Engineer: The target is an acidic leucine-rich nuclear phosphoprotein 32 family member from Euteleostomi, possibly a single domain of it.
Target sequence: MEMKKRISLELRNRSPAEVAELVVDNCVSGDGEVEGLTDEYAELEILSMVNAGLTSLSKLPPLPKLRKLEVSDNAIAGGLDALAEKCPNLTYLNLSGNKIKELSAIEVLQNLKNLKSLDLYNCEVSTLDDYRESVFELLSQLTYLDGYDQEDNEVPDSEADDGEPRPLSV
Starting minibinder: DDEEREEIIRQIRYVEEQIAYLKYEMRPLFKNRKKNGGENRQLYAQVRSEYHQLEKLLRFLLRQLQ

The predicted pose of the binder on its target:
């Protein structure tokens, strides 16, 4: 399903201004650009566009309340300046399974002052020697990379970025 | 109605159980990510992707109780 149509269907009878979470995974972007989002989504906090054929985030509108963005399994190689410009309050970014090859491609993420968690696994950059050390040094605001902090401790369940449920106890 | 609400609660419990299982699987794969020529890193990536899909499903189910 084309991304613009999928977003329209997920909206249902709501106005864009009423939507806090939009999940449009496994849709199709014919030109690799984000399509069907406007600055009317002023209350959007969570956006997921996983496996959507994206190559670029340049057409993201201003999303001032966006705190969680999932764009895993796309073909994004760079151009992340759009995130710092359009999504200044982003705290969680999932770029896993994209075409990020080198640290220079994520250097602009320094401008996301609130960025706490970043996923880059299955990107070529994650195979570099000293990958974790280099990313934490480059992004001093970052607490978690690929689900773990610098000490290899897990993200706490009580304050997961997406309201992660507590594990079942036996 | 009450039957529909109880079914959603059962689905939530099932998803929470699956999330807990995946988190338990991910931990050793991450801790040993440099071993076995990087196979553990690839398996970690796969399990973590499934985990994120279940997290989205859980948020959807929780909204239906509201």

Analyst: Every structure and outcome here is a computational prediction, with no lab measurement behind it.

Engineer: Gain, loss or no change from Leu62Lys in the binder?

Analyst: A predicted gain, so this variant becomes the baseline. Leu62, on the second helix, has no stable contact. Lysine forms salt bridges with the target's Asp161 and Glu164, so the benefit probably comes from offering a positive charge to this acidic stretch.

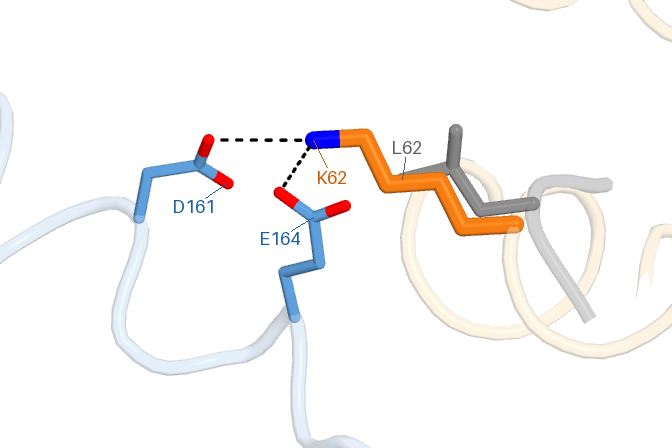
Leu62Lys near target Asp161 and Glu164, with the old side chain gray, the new one orange and target residues blue. The close-ups each come from a single predicted structure, whose polar contacts are dashed; a bond that most other predictions lack is treated as absent in the text.

Engineer: What does Tyr44Phe/Arg48Tyr do to binding?

Analyst: It is predicted to weaken binding. Both sit on the second helix. Phe44 loses tyrosine's hydrogen bond to the target's Asp146 backbone, while keeping contact with Tyr148 and adding Tyr121. Tyr48 trades a salt bridge with target Asp119 for hydrogen bonds to that residue and the Gly147 backbone. This variant can't separate the two effects.

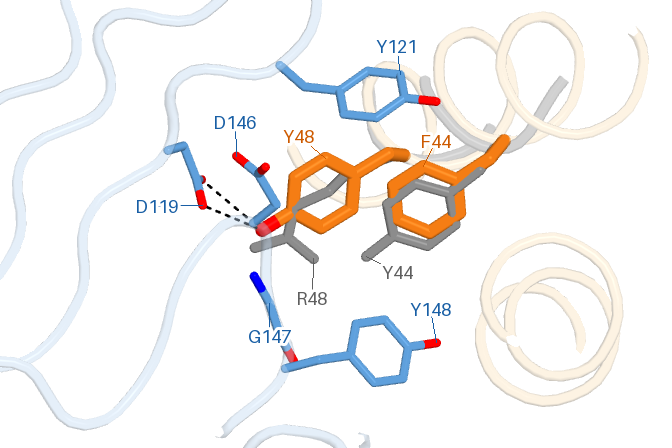
Tyr44Phe/Arg48Tyr beside target Asp119, Tyr121, Asp146, Gly147 and Tyr148.

Engineer: Does Arg27His/Arg59His weaken or strengthen the binder's grip?

Analyst: It weakens the predicted grip greatly, leaving no reliable placement on the target. In the baseline, Arg27 on the first helix pairs with target Glu154, and Arg59 on the second with target Glu21. Histidine is shorter and mostly uncharged, so it plausibly sustains neither salt bridge.

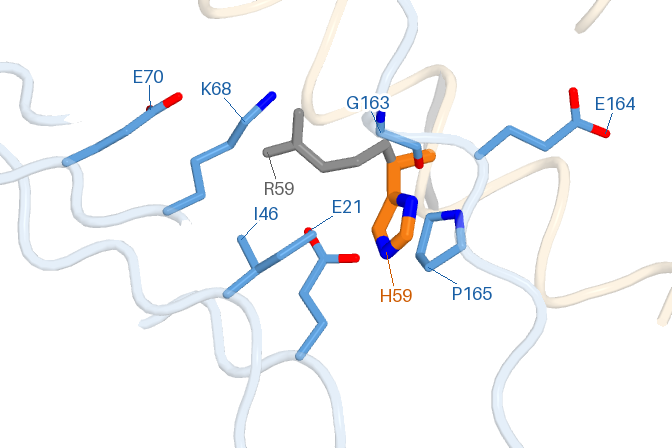
Arg59His overlaid on the earlier design's pose, near target Glu21, Ile46 and Lys68.

Engineer: Gain, loss or no change from Arg48Lys?

Analyst: A predicted loss. Lysine keeps the salt bridge to target Asp119 and adds a hydrogen bond to the Asp146 backbone, but the binder's His52 loses its hydrogen bond to Asp119. Disturbing that neighbor may be the cost, even with the charge preserved.

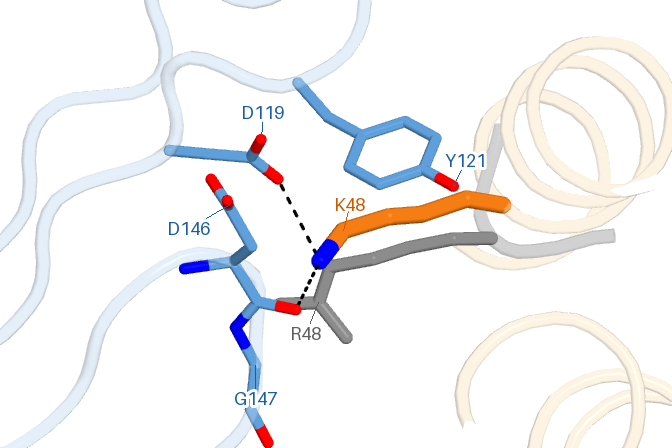
Arg48Lys beside target Asp119 and Asp146.

Engineer: What does Tyr44Phe/Arg48Asn/Arg59Lys do to binding?

Analyst: Predicted binding is far weaker, and the binder can't be placed with confidence. The replacements remove the hydroxyl that bonds to target Asp146, the charge facing Asp119, and the arginine lying against Glu21 and Ile46. No single one can be blamed.

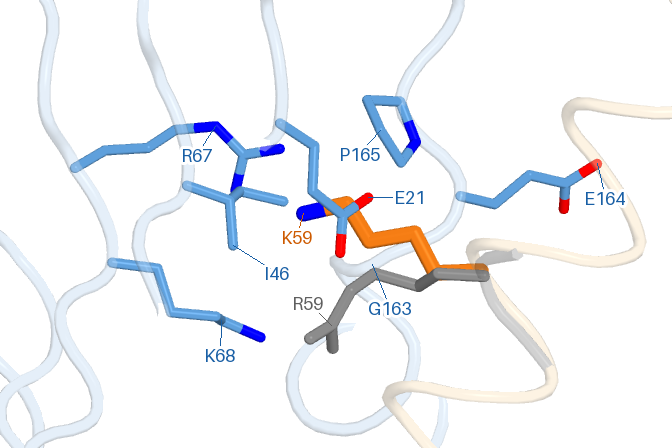
Arg59Lys overlaid on the earlier design's pose, near target Glu21, Ile46 and Lys68.

Engineer: Does Arg59His alone weaken or strengthen the grip?

Analyst: It weakens the modelled grip greatly. Histidine still hydrogen bonds to target Glu21, but the salt bridge and the contacts with Ile46 and Gly163 disappear, and the binder shifts. Arginine's reach and charge seem to anchor this end, despite the target's positive Lys68 nearby. This replacement could by itself account for the earlier result with paired histidines.

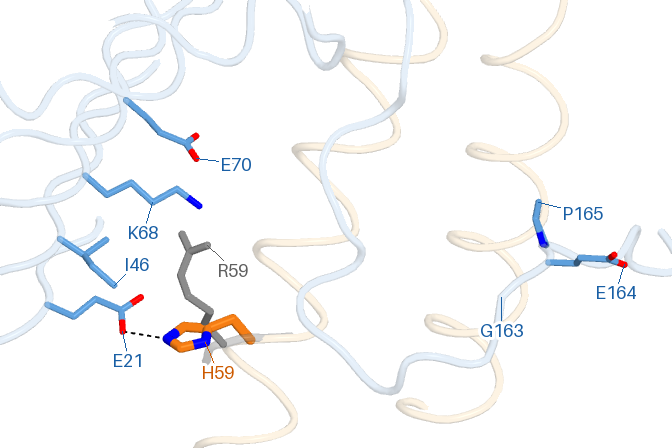
Arg59His near target Glu21, Ile46, Lys68 and Gly163.

Engineer: Gain, loss or no change from Phe30His/Tyr44Phe?

Analyst: A predicted gain, and both enter the baseline. On the first helix, His30 keeps phenylalanine's contacts with target Arg132, Tyr148 and Asp152, and adds a hydrogen bond to Asp152. Phe44 gives up its hydrogen bond but rests against target Asp146 and Tyr148. The binder's Arg27 also gains a backbone hydrogen bond to Tyr148. A polar ring may suit the charged surroundings of position 30, though neither replacement is isolated. Phe44 is evidently tolerable in this combination.

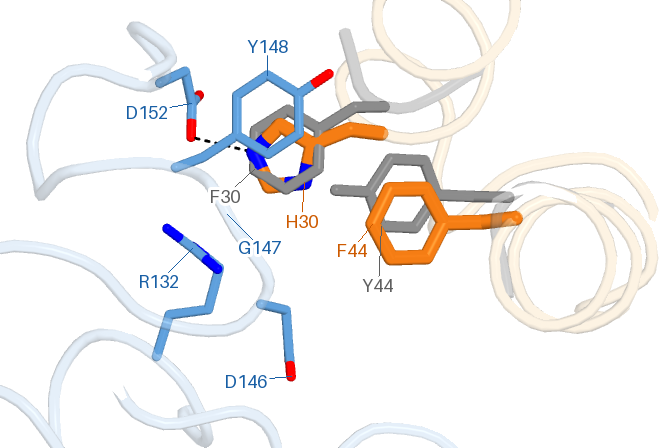
Phe30His/Tyr44Phe beside target Arg132, Asp146, Tyr148 and Asp152.

Engineer: What does Arg27Leu/His30Met/Arg33Asp do to binding?

Analyst: It sharply weakens predicted binding, and no trustworthy arrangement emerges. Methionine can't reproduce His30's hydrogen bond to target Asp152. Arg33, in the binder's loop, forms a salt bridge with that same residue, which aspartate would repel. Leucine removes another positive charge. Together they probably spoil the match to this acidic patch.

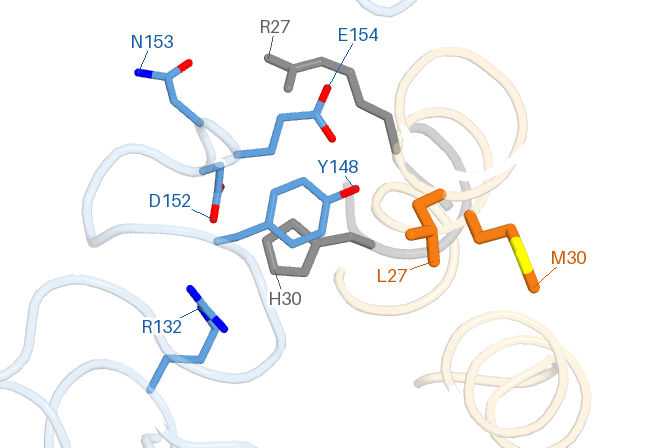
Arg27Leu/His30Met overlaid on the earlier design's pose, near target Tyr148, Asp152 and Glu154.

Engineer: Does His30Arg/Lys56Arg/Arg59Asn weaken or strengthen the grip?

Analyst: The predicted grip is much weaker, with no dependable binding position. In the baseline, Lys56 on the second helix bridges target Asp25 and Glu70, hydrogen bonds to Ser48 and touches Val23. Bulkier arginine might fit poorly there or in place of the His30 ring. But losing Arg59 could be enough, so the other replacements can't be judged.

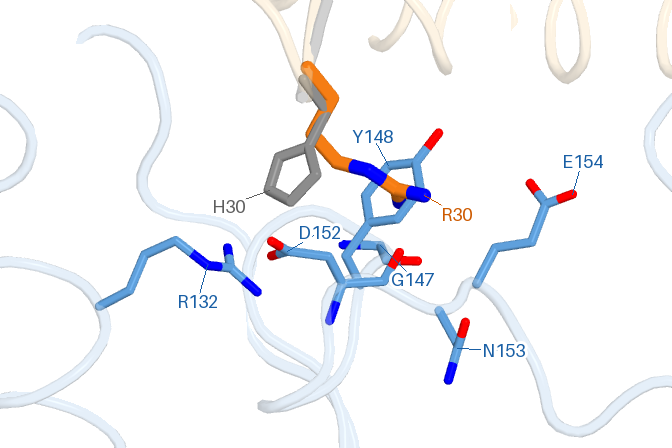
His30Arg overlaid on the earlier design's pose, near target Arg132, Tyr148 and Asp152.

Engineer: Gain, loss or no change from Arg41Met?

Analyst: No real change is predicted, and the baseline stays. Neither side chain at this second-helix position makes lasting contact with the target.

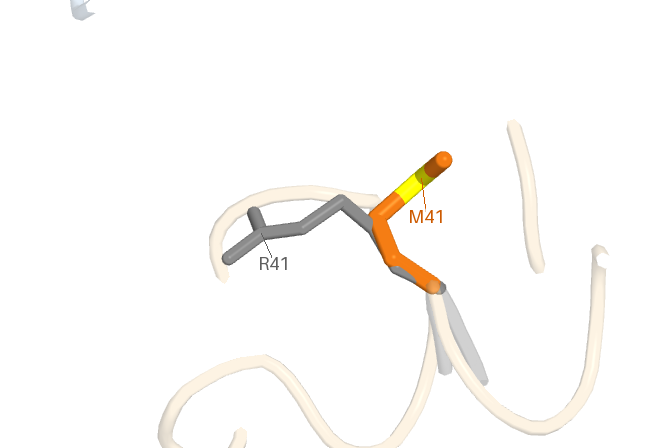
Arg41Met, with no target residue close enough to draw.

Engineer: What does Glu16Lys/Lys23Arg/Arg41Met do to binding?

Analyst: It strengthens predicted binding, and the whole set joins the baseline. On the first helix, Glu16 has no stable partner, whereas lysine forms a salt bridge with target Glu159. Lys23 only grazes the target in the preceding baseline, whereas arginine pairs with Glu154, touches Asp157 and hydrogen bonds to the Val155 backbone. The binder's Leu58 and Lys62 now meet Glu159 too. Since Met41 is neutral alone and still makes no contact, the gain probably comes from one or both of the others engaging the acidic stretch.

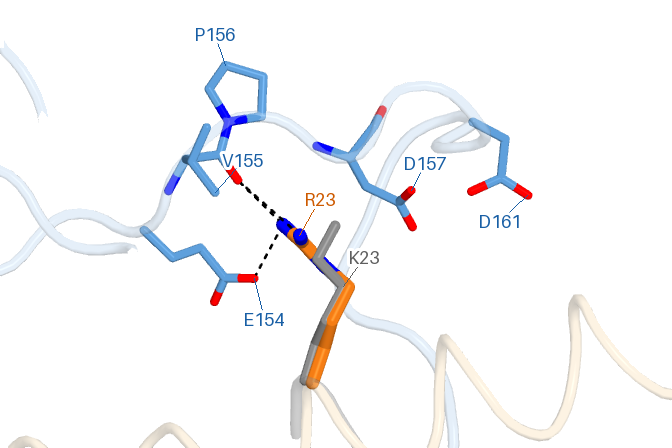
Lys23Arg beside target Glu154, Val155 and Asp157.

Engineer: Does Tyr21Trp/Arg23Tyr/Arg27Phe weaken or strengthen the grip?

Analyst: It weakens the computed grip. Tyr23 touches target Glu154 and Pro167, and Phe27 leans on Tyr148, but both arginines' salt bridges to Glu154 are gone. The binder shifts, and its Leu58 and Lys62 lose target Glu159. Position 21, on the first helix, has no steady contact either way. Aromatic contact seems a poor substitute for charge pairing here.

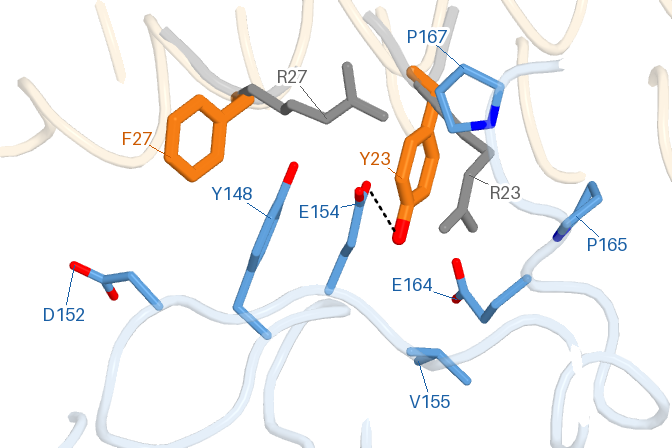
Arg23Tyr/Arg27Phe near target Tyr148, Glu154 and Pro167.

Engineer: Gain, loss or no change from Glu17Leu/Arg48Ala?

Analyst: Essentially no predicted change, so the baseline stays. Position 17, on the first helix, has no stable contact before or after. Ala48 still touches target Tyr121 but loses the Asp119 salt bridge and Asp146 contact. The binder's Ser49 and His52 lose hydrogen bonds to Tyr121 and Tyr92, respectively, while Phe44 gains contact with Tyr121. The salt bridge therefore looks dispensable in this baseline. The contacts don't fully explain why alanine is tolerated when lysine, in an earlier baseline, is not.

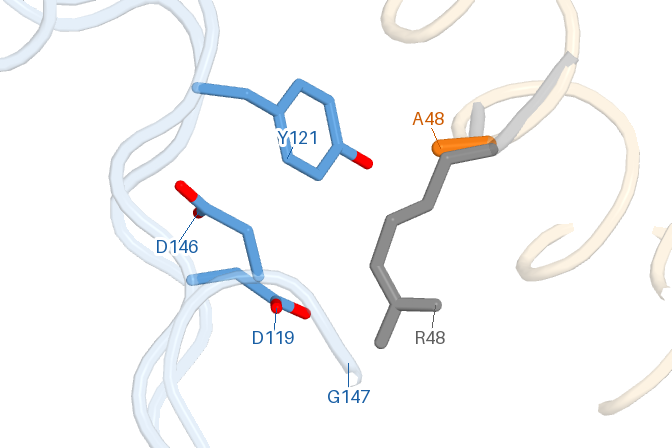
Arg48Ala beside target Asp119, Tyr121 and Asp146.

Engineer: What does Tyr21Phe do to binding?

Analyst: Nothing notable; predicted binding holds steady, and the baseline keeps tyrosine. Neither ring settles against the target, so the hydroxyl appears to matter little.

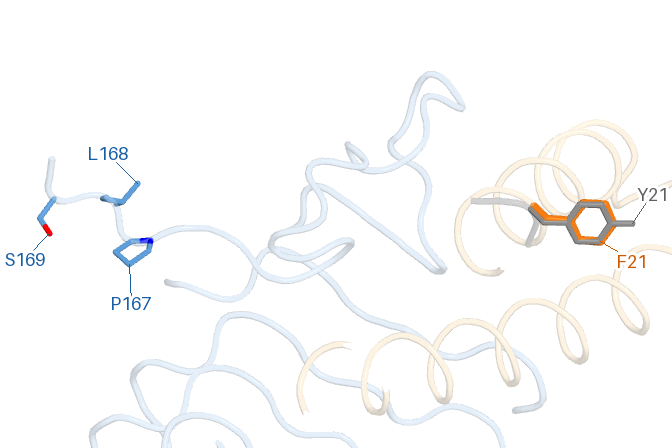
Tyr21Phe near target Pro167, Leu168 and Ser169.

Engineer: Does Glu17Gln/Gln42His weaken or strengthen the grip?

Analyst: Neither; the predicted grip is essentially unchanged, and neither replacement is kept. These positions, one on each helix, have no consistent target partner before or after.

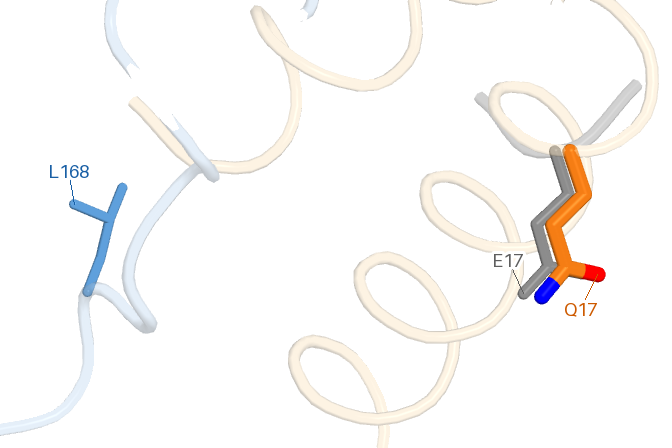
Glu17Gln near target Leu168.

Engineer: Gain, loss or no change from Glu17Ala/Gln18Glu/Ala45Gly?

Analyst: No appreciable change is predicted, so the baseline stands. Positions 17 and 18 on the first helix remain without stable contacts. On the second, Ala45 rests against target Tyr121, while glycine only brushes Tyr121 and Asn122. That methyl group's contribution appears small.

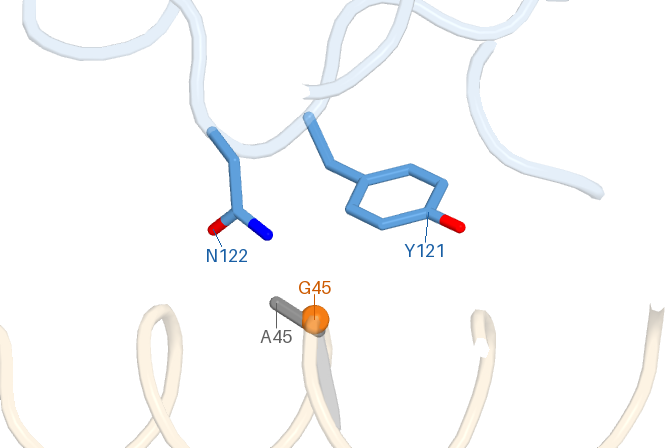
Ala45Gly beside target Tyr121 and Asn122.

Engineer: Which design is best overall?

Analyst: The one carrying Glu16Lys/Lys23Arg/Phe30His/Arg41Met/Tyr44Phe/Leu62Lys. It is predicted to bind far better than the starting design, with a confidently modelled interface.
Final sequence: DDEEREEIIRQIRYVKEQIAYLRYEMRPLHKNRKKNGGENMQLFAQVRSEYHQLEKLLRFLKRQLQ

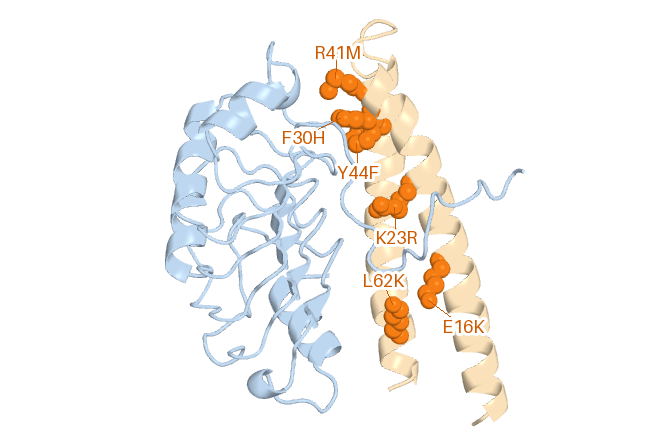
The final complex, with the target pale blue, the binder pale orange and side chains that differ from the start as orange spheres.

Engineer: What does this target want from a binder?

Analyst: The predictions favor long, positive side chains facing its acidic residues. The clearest cases are binder Arg59, against target Glu21 and Ile46, and Lys62, which ends up sharing target Glu159 with Lys16. Arg23 and Arg27 pair with target Glu154, though their support comes from combined replacements.

Around target Tyr148, the predictions favor rings: a polar His30 that also bonds to Asp152, and Phe44. The binder's Arg33, His52, Lys56 and Arg63 complete the polar network, with target Asp152, Tyr92 and Asp119, Asp25 and Glu70, and Glu21, respectively, but none is varied alone.

Binder positions 17, 18, 21, 41, 42 and 45 tolerate at least some replacements. Position 48 is less predictable, accepting alanine in one setting while disfavoring lysine in another. Above all, the predictions argue against replacing Arg59, and against stripping positive charge from the side chains that face target Asp152 and Glu154.